# Tuning a minibinder against a Nocardiopsis acyl carrier protein

The target is an acyl carrier protein from Nocardiopsis.

Target sequence: MTDSVDGVSELRAWLIEEVARRTATDPRRVDPALPFSALGLTSRGAAELTGALEVHMGRPVPTLLAWQYPSIDTLARHLVTGAHPAAAAGPAPAAGAPAEEPFRR

Starting binder: PTLSPEERAKLDRFVIDVMVESGVSEAEIERIMRKMKRLGDREYIRYTQRTLRQILRAAERARRAAR

Structure prediction before any mutation:
Amino acid sequence: MTDSVDGVSELRAWLIEEVARRTATDPRRVDPALPFSALGLTSRGAAELTGALEVHMGRPVPTLLAWQYPSIDTLARHLVTGAHPAAAAGPAPAAGAPAEEPFRR
Amino acid sequence: PTLSPEERAKLDRFVIDVMVESGVSEAEIERIMRKMKRLGDREYIRYTQRTLRQILRAAERARRAAR
């Protein structure tokens, strides 16, 4: 099935176009695996991207997701498959269960 | 809590960059950073998300008003 896979692809394409517009670059040159900063977005531009996403998707998109998931691929995958807070681990691969804190208590 | 000191420093920089880029005054930036410094990790994350949202909404409102 695979509406989630189709959803990731749709969102990735939308983000590629949006980043290309904000950086005045060719969408085909936007590498969705690179951090937004490497694509030429400012920190404000990356944060604003979450607001544009919120409007596009019709649901809340926390601003810090641009920092937590700092590439098109990671952000799109998170928004389609992991919309719940359990995935909000920050930029480090702080994987869900370091000794201190999964919220699964 | 889940944020290392290094992660906190990186997130602080991201938030500062957004504030500076959005034209937030130095006094307001100092007040916000002082508050962030006192917060535990969960409250720090919530506060920064709320603060960034407010800053971006205010900047967008100002852009619309200028049109």

All structures and binding effects here come from computation, and none has been measured.

## Helices 1 and 3 against target residues 42–48 and 62–67

The first variant, V18F in binder helix 1, is predicted to bind worse than the starting design. V18 sits against target S43 and R44, and with phenylalanine the binder has no reliable placement. The ring is probably too bulky for this spot.

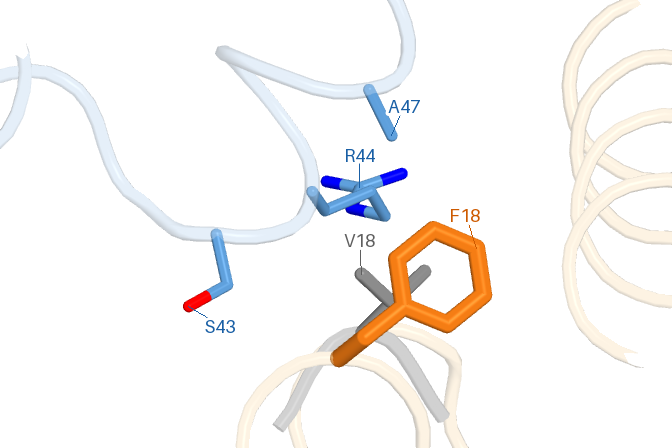
V18F beside target S43, R44 and A47, with the old side chain gray, the new one orange and target residues blue. Each close-up shows one of several predicted models, with close polar atoms joined by dashes; the text goes by what most predictions agree on, which may be fewer bonds.

With F14M and E21T together, predicted binding is much weaker. In helix 1, F14 rests on target S43 and W67, while E21 lies against T42 and R44 and hydrogen-bonds to the R44 backbone. The modelled complex becomes uncertain, and either mutation could be responsible.

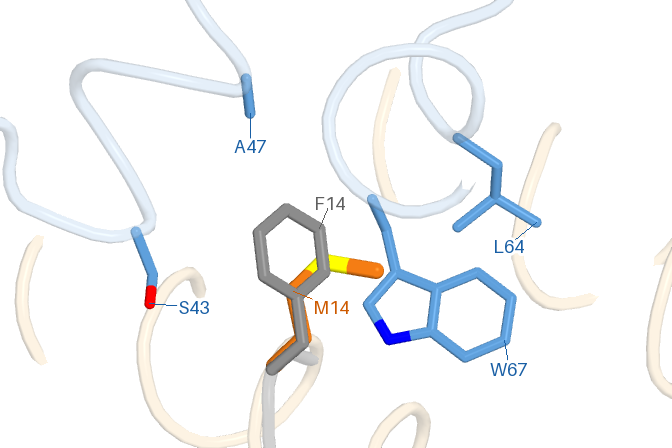
F14M, overlaid on the earlier pose, near target S43, A47, L64 and W67.

L52W, in helix 3, is expected to hurt badly. The leucine nestles against target T63 and L64, whereas tryptophan yields no dependable pose. Its large, rigid indole likely cannot fit there.

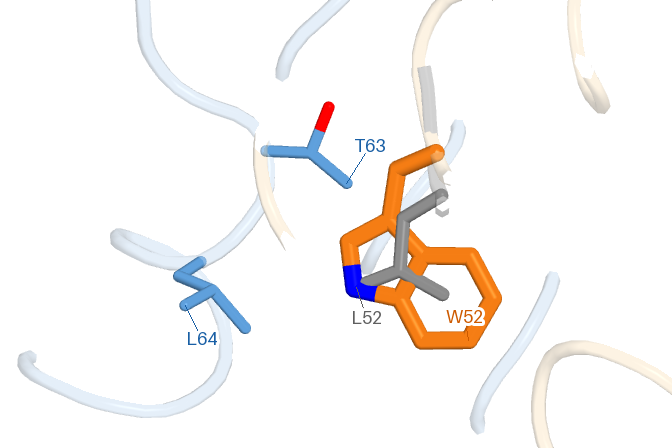
L52W, overlaid on the earlier pose, beside target T63 and L64.

L11M in helix 1 reduces predicted binding. Methionine touches target L64 and W67 just as leucine does, but the binder shifts, bringing its K10 onto W67 and its F14 onto L64. The contacts alone don't explain the loss, though a flexible, unbranched chain may fill this site less snugly.

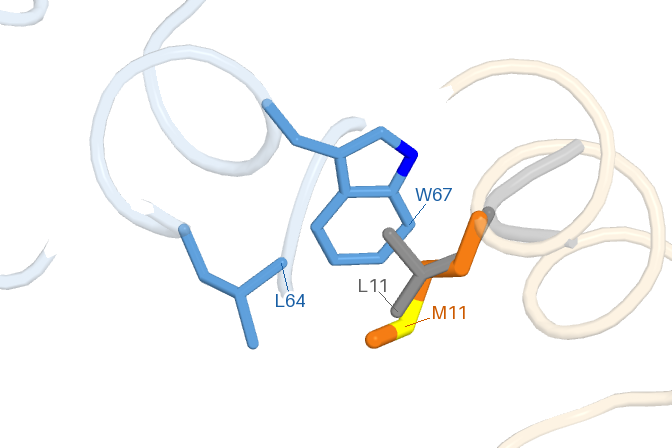
L11M next to target L64 and W67.

Pairing L11Y with T48F gives a variant predicted to bind far worse, with no clear binding position. Binder L11 covers target L64 and W67, and T48, in helix 3, only grazes L64. Two new rings may crowd the same leucine, but their effects can't be separated.

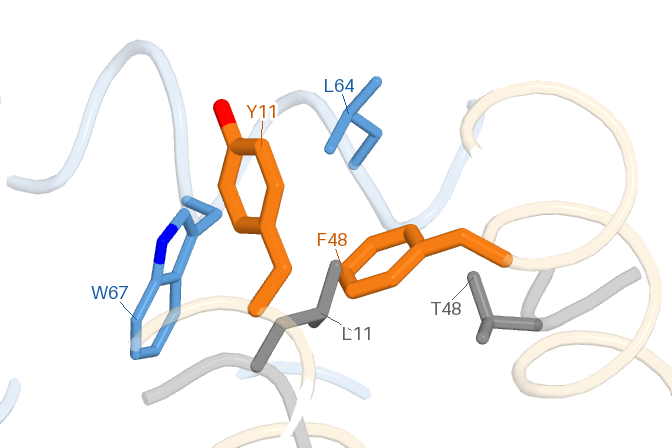
L11Y and T48F around target L64 and W67.

Predicted binding is weaker with F14Y. Tyrosine keeps the contacts with target S43 and W67, reaches L64 and adds a hydrogen bond to the A47 backbone, while the pose shifts. Accommodating the hydroxyl may cost more than that bond repays.

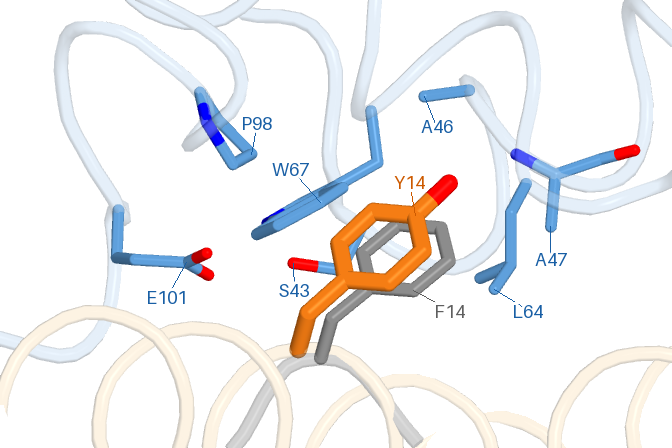
F14Y among target residues including S43, A47, L64 and W67.

L56P is expected to hurt severely and leaves the docking unresolved. The binder's leucine lies against target A47 and E48. Proline offers less surface and cannot donate a backbone hydrogen bond, so it probably disrupts helix 3 as well.

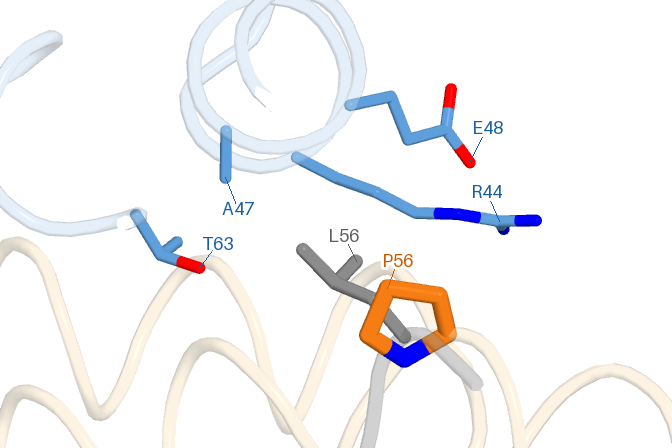
L56P, overlaid on the earlier pose, near target R44, A47, E48 and T63.

The E21D variant is predicted to bind worse. Aspartate still touches target R44 but loses the T42 contact and the hydrogen bonds with R44. The charge is the same, so the shorter reach is the likely problem in this setting.

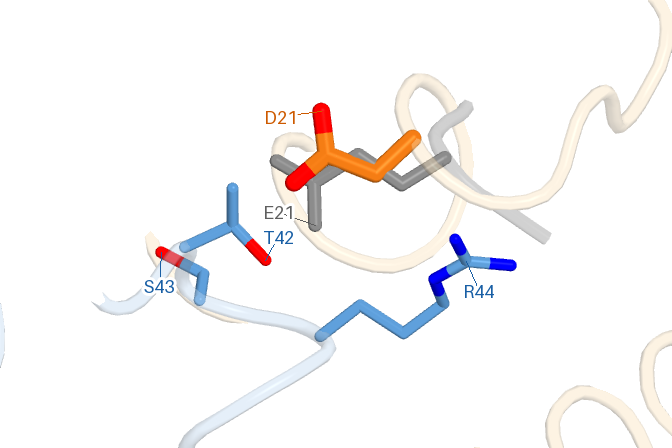
E21D beside target T42, S43 and R44.

Combining D17N and L56F reduces predicted binding, and no convincing pose emerges. D17, in helix 1, hydrogen-bonds to target S43, and L56 meets A47 and E48. A neutral amide may be a poorer partner for the serine, or the ring may be too big.

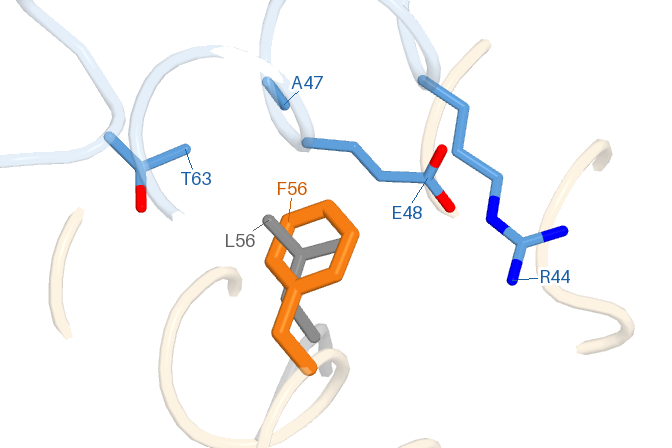
L56F near target R44, A47, E48 and T63.

F14A also weakens predicted binding, leaving the binder's position in doubt. A methyl group presumably cannot span target S43 and W67 as the phenyl ring does. The starting sequence is still the best design so far.

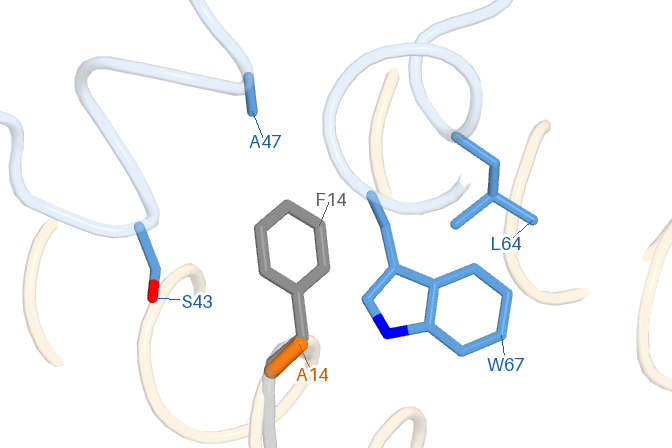
F14A, overlaid on the earlier pose, near target S43, A47, L64 and W67.

## Helix 3 at target T63 and L64

With Q49E, predicted binding is stronger. The binder's glutamine leans on target P62 and L64. Glutamate lies against P62 and T63 and hydrogen-bonds to the T63 side chain and the backbone of T63 and L64. Backbone NH groups at the start of a helix often lack partners, so a carboxylate plausibly caps this target helix. The variant becomes the best design so far.

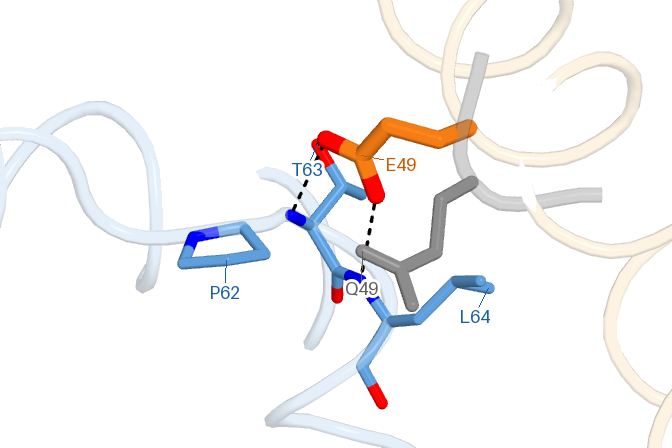
Q49E beside target P62, T63 and L64.

## Along helix 1, from target W67 to R44

Adding K10S improves predicted binding. The binder's lysine only brushes target W67, while serine sits against it and forms a hydrogen bond. A short polar side chain seems better placed to meet the tryptophan than a long, mobile one. The best design so far now carries Q49E and K10S.

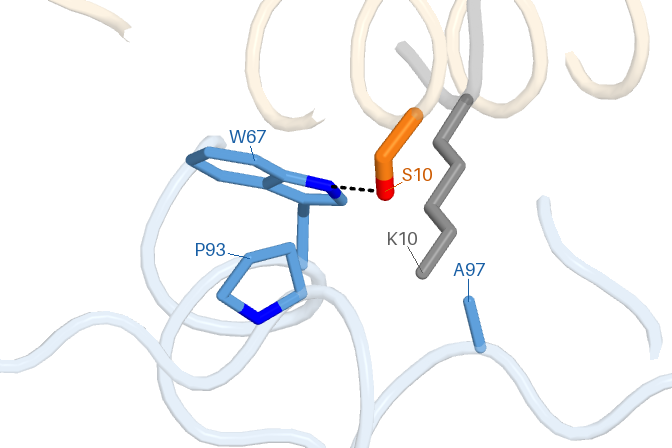
K10S with target W67, P93 and A97.

I16S leaves predicted binding essentially unchanged and is not kept. Neither side chain makes lasting contact with the target. Elsewhere, binder L56 loses touch with target E48, and binder R63 loses both its salt bridge to E48 and its unfavorable closeness to R44, changes that may offset each other.

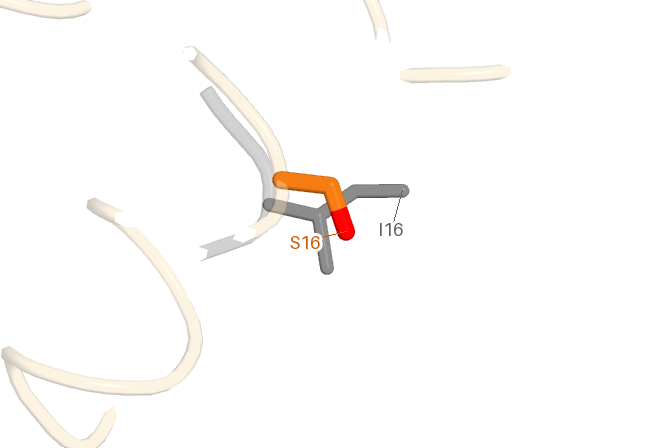
I16S, with no target residue close enough to draw.

E21H is predicted to bind much worse, with no trustworthy pose. In the best design so far, E21 lies against target S43 and R44 and hydrogen-bonds to the backbone of both. A mostly neutral ring is probably a poor substitute for a carboxylate beside these backbone groups and an arginine.

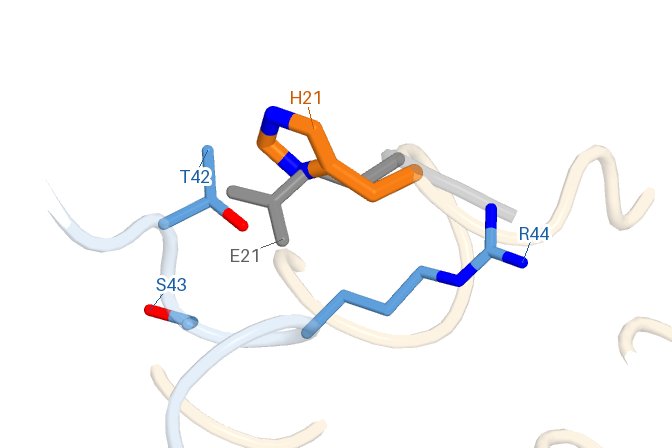
E21H, overlaid on the earlier pose, beside target T42, S43 and R44.

L11I is expected to make little difference and is set aside. Isoleucine keeps target W67 but lets go of L64, as does binder E49, while binder F14 and T48 pick L64 up. These neighbors appear to cover for the change in branching.

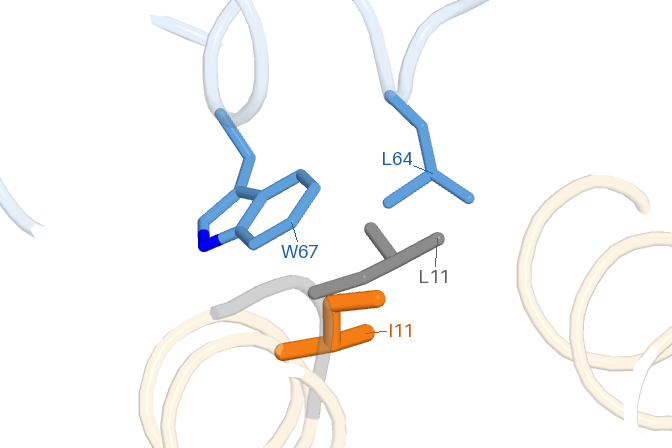
L11I next to target L64 and W67.

With V18I and E21D together, predicted binding is about the same, so neither is carried forward. Isoleucine keeps valine's contacts with target S43 and R44. Aspartate gives up S43 and the side-chain hydrogen bonds to the target backbone, but forms a salt bridge with R44. Binder F14 gains target A66, and L56 loses E48. E21D alone was expected to hurt, but in an earlier design, so V18I can't be credited with a rescue.

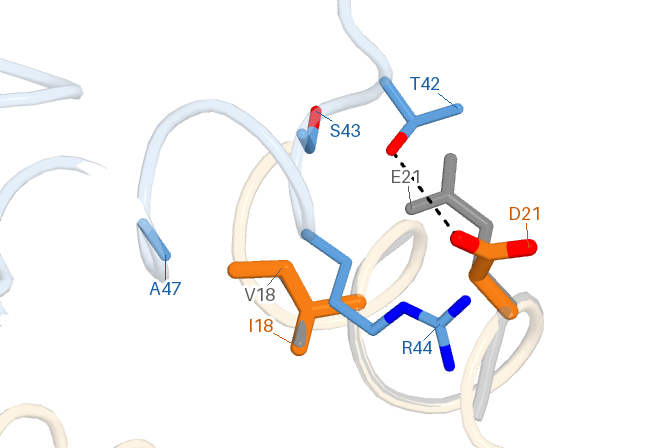
V18I and E21D near target T42, S43, R44 and A47, with the old binder overlaid on the new pose.

## Helix 3 near target R44 and E48

The variant with Q54R and R63E is predicted to bind better, and both mutations are kept. Binder position 54 has no persistent target contact before or after. R63 forms a salt bridge with target E48 but sits near the like-charged R44, whereas E63 forms a salt bridge with R44. Binder F14 also gains target A47, and L56 loses E48. Turning repulsion into attraction is the likeliest explanation, though neither mutation is tested alone.

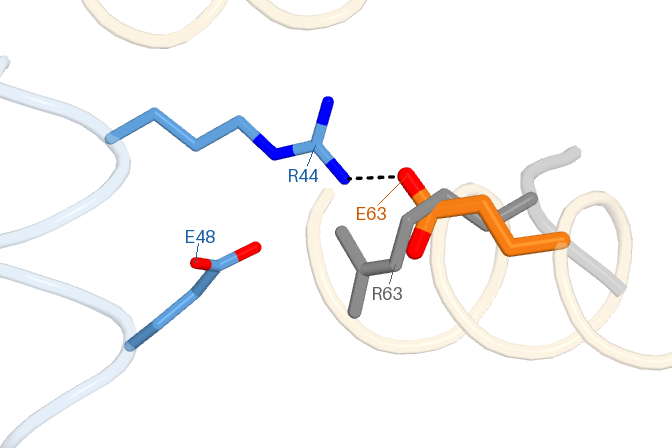
R63E with target R44 and E48.

## The whole interface

The best design overall carries K10S, Q49E, Q54R and R63E. It has a confidently modelled interface and is predicted to bind far better than the starting design.

Final binder: PTLSPEERASLDRFVIDVMVESGVSEAEIERIMRKMKRLGDREYIRYTERTLRRILRAAERAERAAR

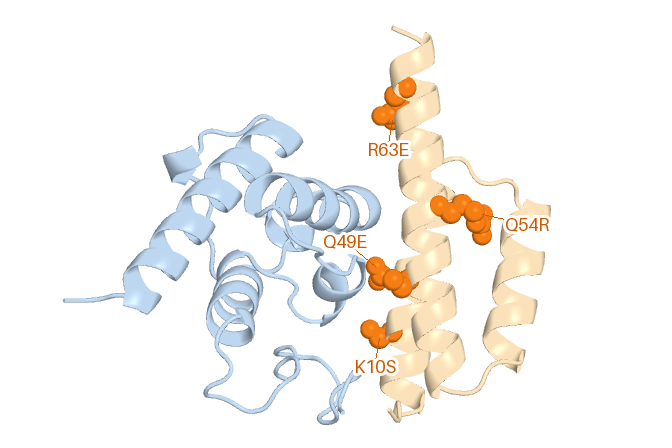
The final complex, with the target pale blue, the binder pale orange and side chains that differ from the start as orange spheres.

Around target L64 and W67, the predictions favor closely fitted hydrophobic side chains on the binder: leucine or isoleucine at 11, phenylalanine at 14 and leucine at 52, with I45 alongside and a small hydrogen-bonding serine at 10. Valine at 18 suits target S43 and R44, and leucine at 56 covers A47.

They also favor well-placed acids. Binder E21 and E49 engage the target backbone at S43–R44 and T63–L64, D17 pairs with S43, and E63 complements R44. The modelled interface also has binder R53 bridging to target E54, although no variant probes it.

The predictions argue against extra bulk at binder positions 18 and 52, methionine at 11, tyrosine or alanine at 14, histidine at 21, proline at 56 and, more tentatively, positive charge beside target R44.